# Antibody design against an HTH crp-type domain-containing protein

The target is an HTH crp-type domain-containing protein from the Asgard group.

Target sequence: MTMIQELLLVNITKNCFSTYSSRLIFTLISKSDFCTRNELADWTGFSSITISRYVQEFGKASLIENAPGIVYLSDFGKKVFESLGDLFQKEIEIANNINYDL

Starting antibody Fv, numbered sequentially along each chain: VH: EVQLQESGPGLVQPSQSLSITCTVSGFSLSDYAVHWVRQSPGKGLEWLGVIEDDGDLYYNAAFISRLSISKDNSKSQVFFKMNSLQTNDTAIYFCVRYITGERGFGYWGQGTLVTVSA VL: DVLMTQTPLSLPVSLGDQASISCRSSQTFQISNGVNILEWYLQKPGQSPKLLIYKVSNRASGVPDRFSGSGSGTDFTLKISRVEAADLGVYYCFQVSKYTSTFGGGTKLEIK

Structure prediction before any mutation:
């Protein structure tokens, strides 16, 4: 891992993954092939405003991409999730226990 | 119950603009994207575009120069406008709610027929 | 842009026959993780389209196992192992990619 890559991961962690909400939302996107903002709201119980704010922040950081009607992890976002996997361990456990049938 | 209902002009003359209103109920436009699809005998189903829950827009490239989609969340209405209609734009126009996973396009309006004829 | 070409345009069959419908894209459309968002719909006369297959090969809830989807890259296929009267109608493929979504032109499955 280059010095530039390490600095980028530190900045992304600070700017995008500082809260439980941000880490849980990113984890749910990462575990899905693709999903909608409404599914994220239903799965988490967070408001649609909160979901949209974090999705916009992740988009600005190039962590996710949008296609018509859906969001999904970018190639960069996949590398970030893998590189910071220990950061998301609690949220992975929570995601495994969510009722996705809402 | 989730419902979508289109209201359009029926008959349009060539070169005129088409305006359709989609009124939704049973869900909030701040939470769900709405897609536009048309169906004609010559081309079958065509995806035209989408307005996302946050207002972001995607258009089919073939229509982007003459298509405009907007909405008013407080009125539960999505607005579809297409300019420069020709006879091959004659179709049934639908607003549709996409659902991921097993459902795809799960909630369709009943459609509104638009005939483009002199 | 991603264009979807379906063949054949019309597919006459006898009941009990196998049917095969092709959908070909003008370019690859995988999202991240290599997933193709490729769906198959059946529209029966007077009805809205209904989802049969999602993500290339997964049957939607309530869809009989005589329907199967396959494919990769730019070539995708829907097969019906034993056509029943309830299967008649127009089949559409549909793709979602980063910038756009596209239906195929449709294939009418009809009795000889």
């Amino acid at each position: 891992m280059t010095m530039i890559q390490e600095l980028l991961l530190v900045n992304i962690t600070k700017n995008c993954f500082s809260t439980y909400s941000s880490r849980l939302i990113f984890t749910l996107i990462s575990k899905s092939d693709f999903c909608t903002r409404n599914e994220l709201a239903d799965w988490t119980g967070f408001s649609s405003i909160t979901i949209s704010r974090y999705v916009q922040e992740f988009g600005k950081a190039s962590l996710i991409e949008n296609a018509p009607g859906i969001v999904y992890l970018s190639d960069f976002g996949k590398k970030v999730f893998e590189s910071l996997g220990d950061l998301f361990q609690k949220e992975i456990e929570i995601a495994n226990n969510i009722n996705y049938d809402l | 119950e989730v419902q979508l209902q289109e209201s359009g002009p029926g008959l349009v003359q060539p070169s005129q603009s088409l305006s359709i209103t989609c009124t939704v109920s049973g869900f909030s436009l701040s939470d769900y994207a709405v897609h536009w699809v048309r169906q004609s005998p010559g081309k079958g189903l065509e995806w035209l575009g989408v307005i996302e829950d946050d207002g972001d827009l995607y258009y089919n490239a073939a229509f982007i120069s003459r298509l405009s989609i907007s909405k008013d969340n407080s009125k539960s209405q999505v607005f579809f406008k297409m300019n420069s209609l020709q006879t091959n734009d004659t179709a049934i126009y639908f607003c549709v709610r996409y659902i991921t996973g097993e459902r795809g396009f799960g909630y369709w309006g009943q459609g509104t027929l638009v005939t483009v004829s002199a | 842009d991603v264009l979807m070409t379906q063949t054949p345009l019309s597919l006459p069959v006898s009941l009990g026959d196998q049917a095969s419908i092709s959908c070909r894209s003008s370019q690859t459309f995988q999202i991240s993780n290599g997933v193709n968002i490729l769906e198959w719909y059946l529209q029966k006369p007077g009805q809205s389209p209904k989802l049969l297959i999602y993500k290339v090969s997964n049957r939607a809830s309530g869809v009989p196992d005589r329907f199967s989807g396959s494919g990769s890259g730019t070539d995708f296929t829907l097969k019906i192992s034993r056509v029943e009267a309830a299967d008649l109608g127009v089949y559409y493929c549909f793709q979602v990619s980063k910038y756009t979504s596209t239906f195929g032109g449709g294939t009418k499955l009809e009795i000889k």

All structures and binding outcomes here are computed predictions, not laboratory measurements.

## Heavy-chain Y98→I/T100→P

Y98→I/T100→P is a probable large improvement. In CDR-H3, I98 grazes target T36, while P100 gives up threonine's packing on target F34, T36 and I70. Nearby, heavy-chain R103 gains a salt bridge to target E39, packs on target F34 and hydrogen-bonds to its backbone. The pair may help by settling the loop so that this arginine engages. Both changes carry forward.

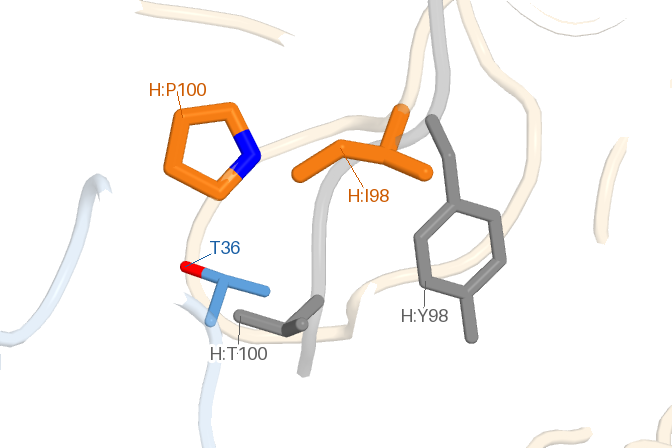
Heavy-chain Y98→I/T100→P near target T36, with the old binder overlaid on the new pose, old side chains gray, new ones orange and target residues blue. The close-ups each come from a single predicted structure, whose polar contacts are dashed; some don't hold up in repeat predictions, and the text doesn't count them.

## Heavy-chain D31→Y/Y58→F, light-chain I31→Y/S32→D

Once these changes are made, the binder is predicted to bind far more loosely. No reliable pose emerges, so the cause is unclear. Among the residues replaced, light-chain I31 lay against target F34 and Y72, and light-chain S32 hydrogen-bonded to the target L73 backbone.

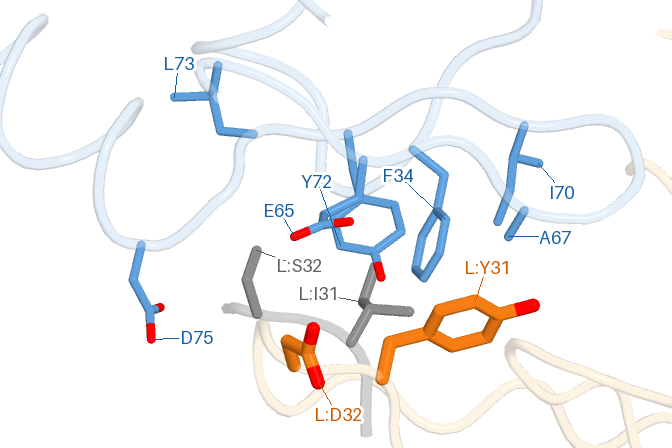
Light-chain I31→Y/S32→D with target F34, Y72, L73 and D75.

## Heavy-chain P100→T, light-chain I37→L

For this candidate, binding probably deteriorates. The restored threonine finds no steady contact. L37, in CDR-L1, keeps target F34 and adds target I70, but light-chain V96 loses I70. The contacts explain little, though proline's stiffening of the loop may be missed.

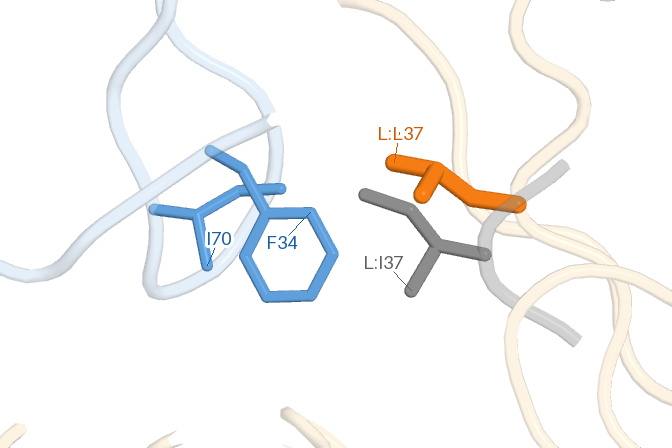
Light-chain I37→L with target F34 and I70.

## Heavy-chain E52→H/G101→R, light-chain N33→Y/K98→S

The predicted effect, relative to the best design so far, is weaker binding. H52 keeps the hydrogen bond to the target G69 backbone but loses the salt bridge to target R37, and S98 loses the one to target E65. R101 and Y33 find other partners, target D101 and S30 respectively, which apparently do not make up for the lost charge pairs.

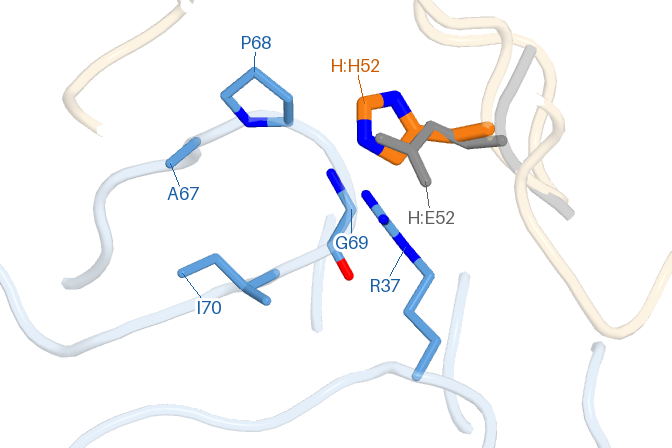
Heavy-chain E52→H with target R37, P68 and G69.

## Heavy-chain D54→S, light-chain S32→Y

Honestly, this candidate looks like a step backward in the prediction. S54, in CDR-H2, loses the salt bridge to target R37. Y32 spreads over target D33, Y72, L73 and K78 and bonds to target S30, but forfeits serine's hydrogen bond to the target L73 backbone. Broader contact need not mean a better fit.

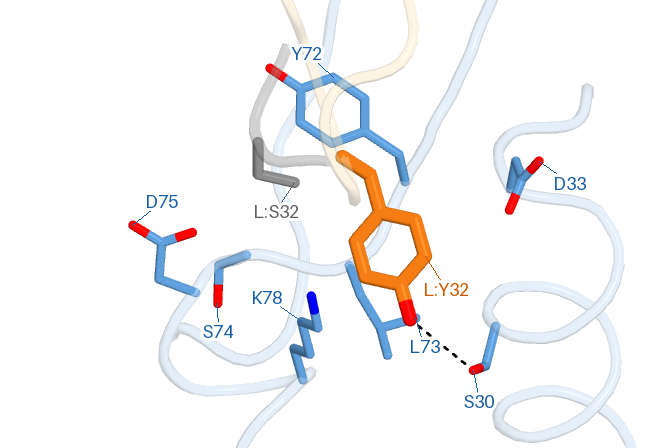
Light-chain S32→Y with target S30, D33, Y72, L73 and K78.

## Heavy-chain Y32→F/Y58→M

Y32→F/Y58→M is a probable improvement. F32, in CDR-H1, still rests on target N38 without tyrosine's hydrogen bond. In CDR-H2, Y58 lay against target N66 alone, whereas M58 covers N66, A67 and P68. Flexible methionine may follow this surface better than a rigid ring, though neither change is isolated. Both are kept.

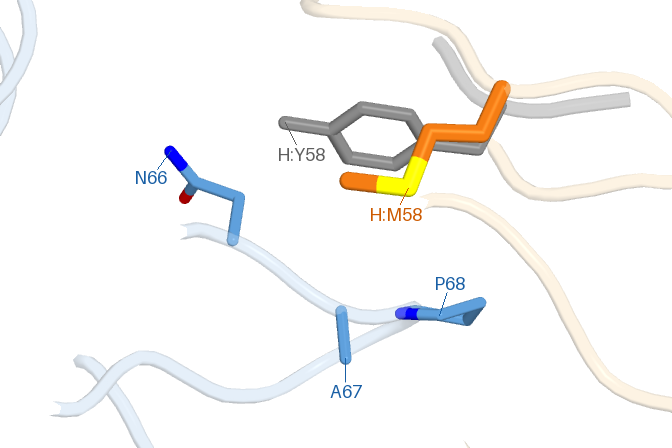
Heavy-chain Y58→M with target N66, A67 and P68.

## Heavy-chain P100→F, light-chain I31→L

With these changes, the binder is expected to hold the target much more loosely. F100 extends proline's contact with target E39 to N38 and D42, a polar patch that offers a phenyl ring little. L31 keeps target Y72 but loses F34, and neighboring light-chain S32 loses its bond to the target L73 backbone.

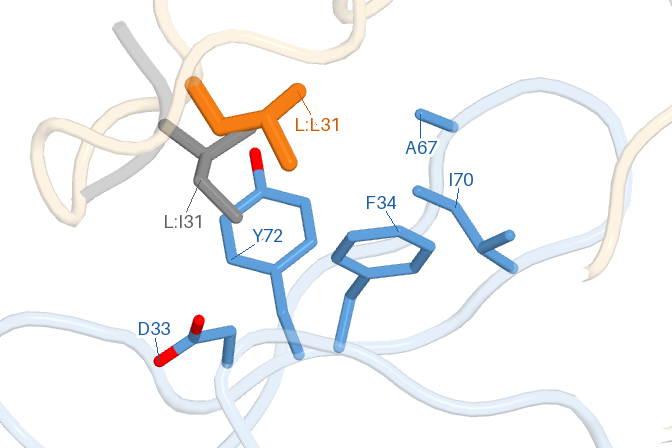
Light-chain I31→L with target F34 and Y72.

## Heavy-chain M58→A, light-chain S32→I

Here, binding probably deteriorates sharply. Alanine is too short to retain methionine's packing on target N66, A67 and P68. I32 lies against target Y72, D75 and K78, but has no hydroxyl and loses the bond to target L73. Either loss could drive the result.

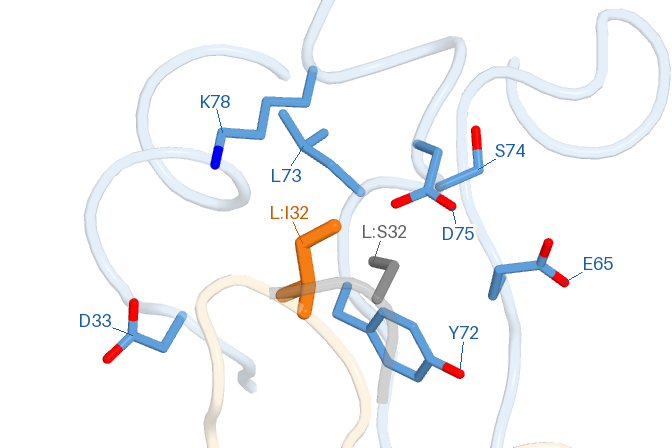
Light-chain S32→I with target Y72, L73, D75 and K78.

## Light-chain I31→L/S32→R

What I31→L/S32→R does to predicted binding is reduce it greatly. L31 again misses target F34. R32 forms salt bridges with target E65 and D75 but leaves serine's place against target Y72, L73 and S74. A close fit of CDR-L1 seems to count for more than the added charge pairs.

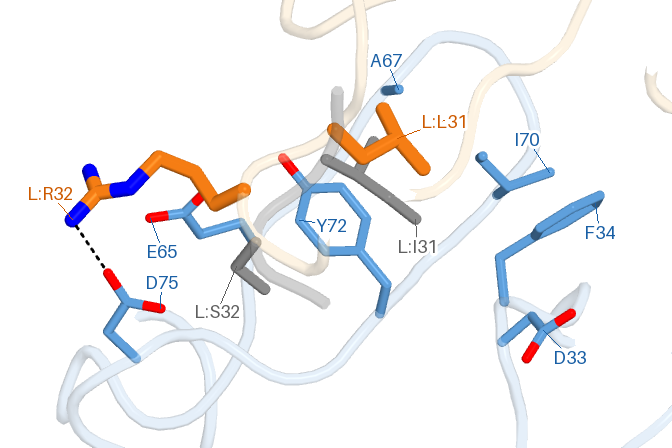
Light-chain I31→L/S32→R with target F34, E65, Y72 and D75.

## Heavy-chain R103→Q, light-chain S101→H

This candidate looks like a long step backward in the prediction. Its pose is too uncertain to read. Neutral glutamine cannot reproduce arginine's salt bridge to target E39, while histidine adds bulk in CDR-L3 where serine only brushed target P68.

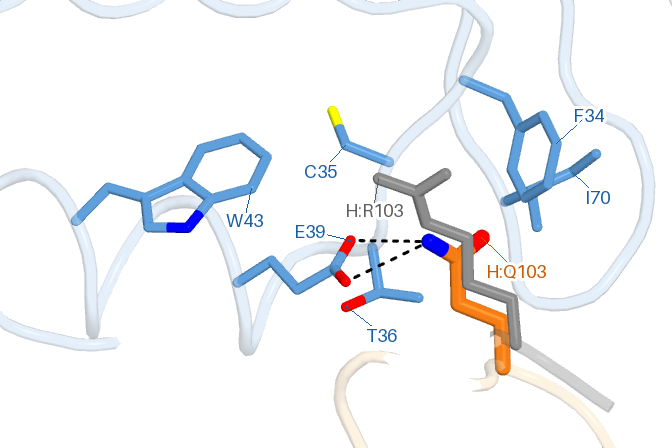
Heavy-chain R103→Q with target F34, T36 and E39.

## Heavy-chain D31→Y/D54→S

D31→Y/D54→S is a probable wash. Y31 trades a hydrogen bond to target S48 for packing on target N38 and A41. S54 gives up bonds to target R37 and Q56, suggesting that this aspartate is dispensable. That casts more suspicion on light-chain S32→Y, the earlier partner of D54→S. Neither change is kept.

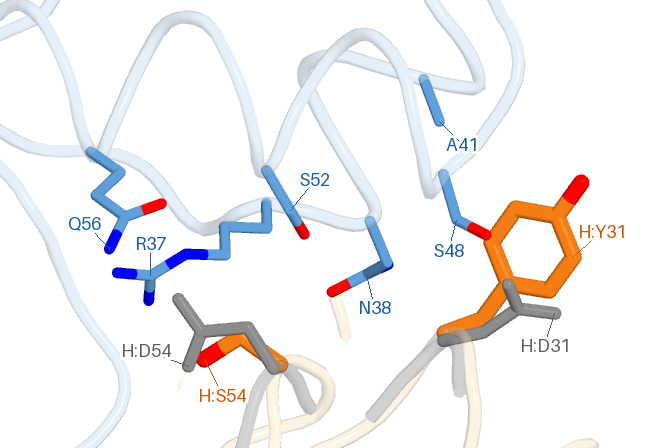
Heavy-chain D31→Y/D54→S with target R37, N38, A41, S48 and Q56.

## Heavy-chain D54→P, light-chain K55→G

Once these changes are made, the binder is predicted to bind about as before. Neither new residue holds a steady contact, so salt bridges to target R37 and D33 disappear. Heavy-chain D56 now pairs with R37, which may compensate on that side. The best design so far is unchanged.

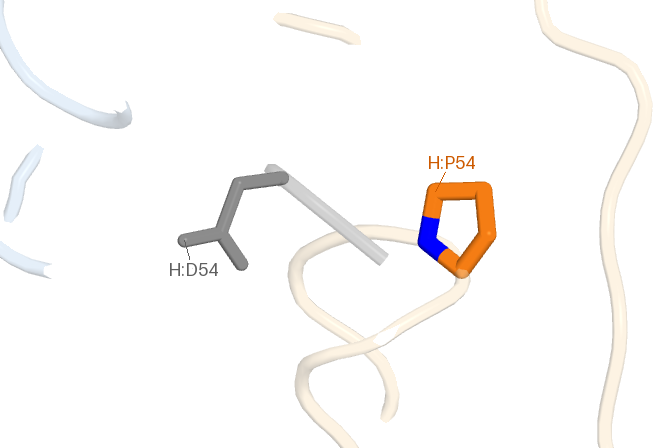
Heavy-chain D54→P, with the old binder overlaid on the new pose and no target residue near enough to draw.

## Heavy-chain R103→M, light-chain T100→F

For this pair, binding probably weakens. M103 lies against target F34, T36 and E39 but makes neither arginine's salt bridge nor its backbone hydrogen bond. F100 gains packing on target P68, while light-chain K98 loses target E65. Nonpolar contact seems a poor substitute for these polar links.

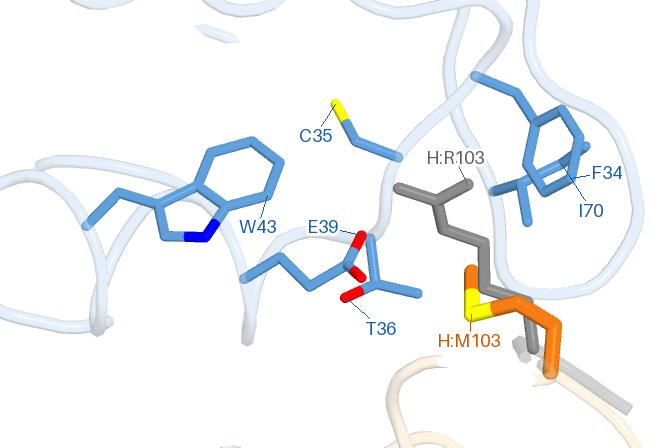
Heavy-chain R103→M with target F34, T36 and E39.

## Heavy-chain R103→S, light-chain S97→R

The computed effect on binding is a large reduction. S103 still touches target F34 but loses the bond to its backbone and the bridge to target E39. R97, like the serine before it, merely skims target A67 and P68, so the missing heavy-chain arginine is the likelier cause.

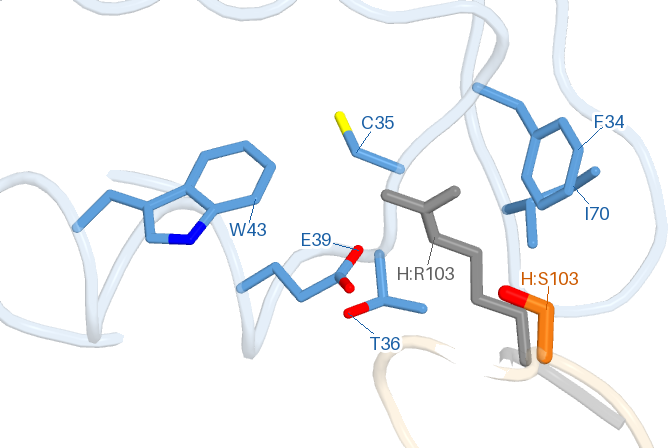
Heavy-chain R103→S with target F34 and E39.

## Heavy-chain D54→L/M58→L, light-chain S97→M/S101→F

This candidate looks like a major setback in the prediction. No trustworthy pose is available to explain it. L54 puts a nonpolar group where aspartate met target R37 and Q56. The other changes alter the side chains facing target A67 and P68 and might crowd them.

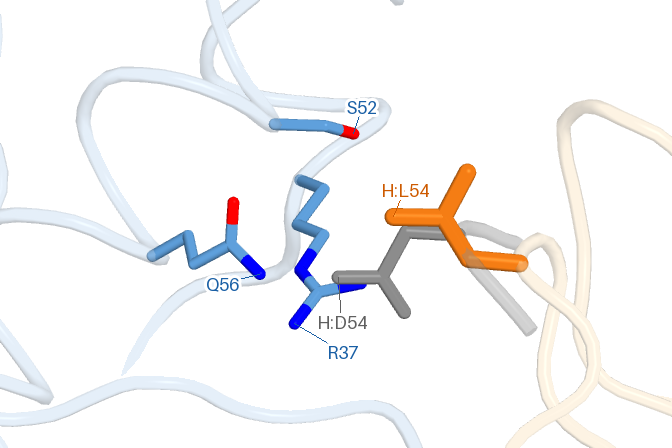
Heavy-chain D54→L with target R37, S52 and Q56.

## Heavy-chain D31→E/D54→N, light-chain S97→N/S101→T

Together, these changes are a probable improvement. E31 and N54 relinquish the aspartates' bonds to target S48, R37 and Q56, and N97 makes only glancing contact. T101, with its extra methyl, packs against target P68. Heavy-chain R103 adds a hydrogen bond to the target S32 backbone and contact with target C35. The gain may come from this subtle reseating, and all four changes carry forward.

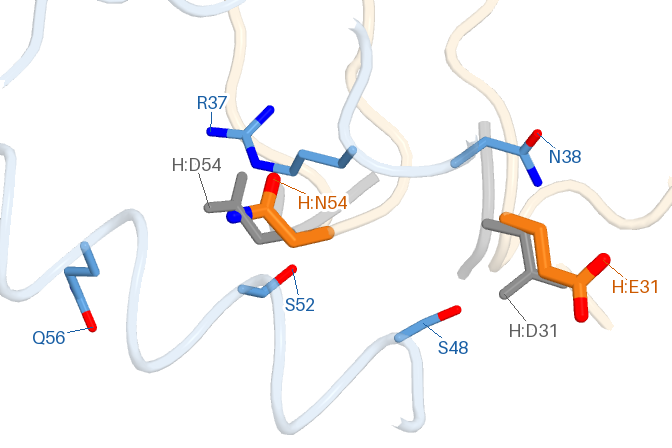
Heavy-chain D31→E/D54→N with target R37, N38, S48, S52 and Q56.

## Heavy-chain E31→D/F32→Y, light-chain I31→T/S32→P

With these changes, the binder is expected to bind more loosely. The heavy-chain reversions restore hydrogen bonds to target S48 and N38. However, T31 loses target F34, and P32, despite broad packing, cannot donate a hydrogen bond to target L73. These CDR-L1 losses may outweigh the restored bonds.

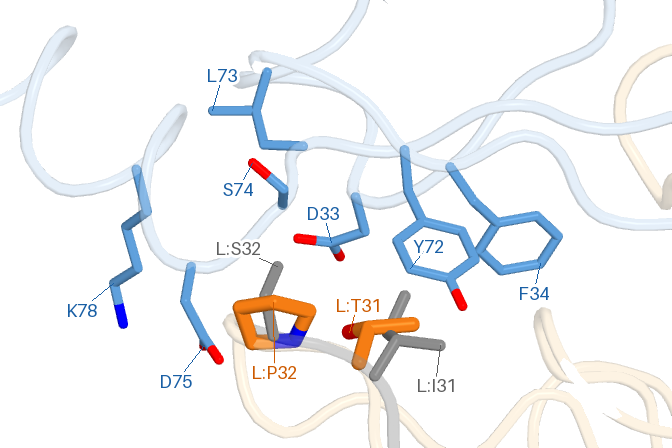
Light-chain I31→T/S32→P with target F34, Y72, L73 and K78.

## Heavy-chain H35→Y/E52→D/G101→V/R103→M

For this candidate, binding probably deteriorates severely. The pose is unreliable, so no single cause can be assigned. Previously, H35 rested on target P68, E52 paired with target R37, and both G101 and R103 bonded to target E39. All are disturbed at once.

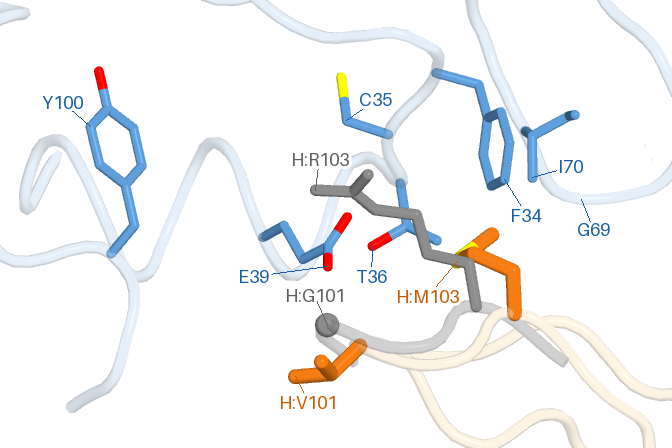
Heavy-chain G101→V/R103→M with target F34, C35, T36 and E39.

## The final design

The best design overall carries heavy-chain D31→E/Y32→F/D54→N/Y58→M/Y98→I/T100→P and light-chain S97→N/S101→T. It is predicted to bind far better than the starting antibody, with a confidently modelled interface.

Final sequence: VH: EVQLQESGPGLVQPSQSLSITCTVSGFSLSEFAVHWVRQSPGKGLEWLGVIEDNGDLMYNAAFISRLSISKDNSKSQVFFKMNSLQTNDTAIYFCVRIIPGERGFGYWGQGTLVTVSA VL: DVLMTQTPLSLPVSLGDQASISCRSSQTFQISNGVNILEWYLQKPGQSPKLLIYKVSNRASGVPDRFSGSGSGTDFTLKISRVEAADLGVYYCFQVNKYTTTFGGGTKLEIK

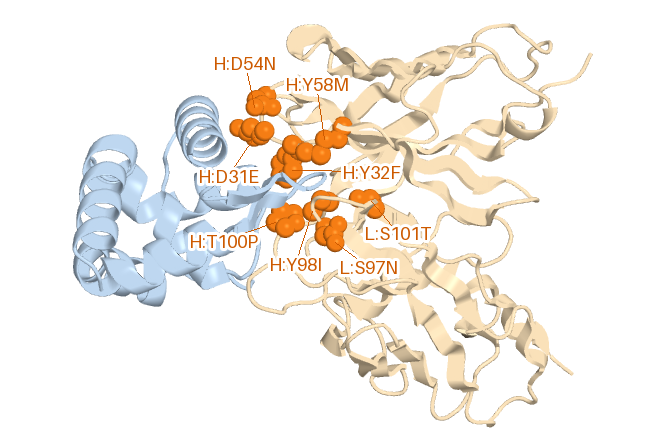
The final complex, with the target pale blue, the binder pale orange and side chains that differ from the start as orange spheres.

## What this target wants from a binder

The predictions favor arginine at heavy-chain 103, where it can lie along target F34, bond to the neighboring backbone and pair with target E39. Proline at heavy-chain 100 and isoleucine at 98 appear to support that arrangement.

In CDR-L1, they favor isoleucine at 31, spanning target F34 and Y72, and a small hydrogen-bond donor, serine, at 32 against the target L73 backbone. Every candidate replacing either residue, or heavy-chain R103, fares worse, although always with other changes present.

Around target P68, the favored surface is snug and largely nonpolar, formed by heavy-chain H35, W47, V50 and M58 and light-chain T101. Heavy-chain E52 and D53 supply negative charge for target R37, and light-chain K98 supplies positive charge for target E65. Heavy-chain 31 and 54 and light-chain 55 seem more tolerant.

The predictions argue against neutralizing heavy-chain R103, enlarging light-chain S32, shortening heavy-chain M58, or trading a well-placed hydrogen bond to the target backbone for extra bulk.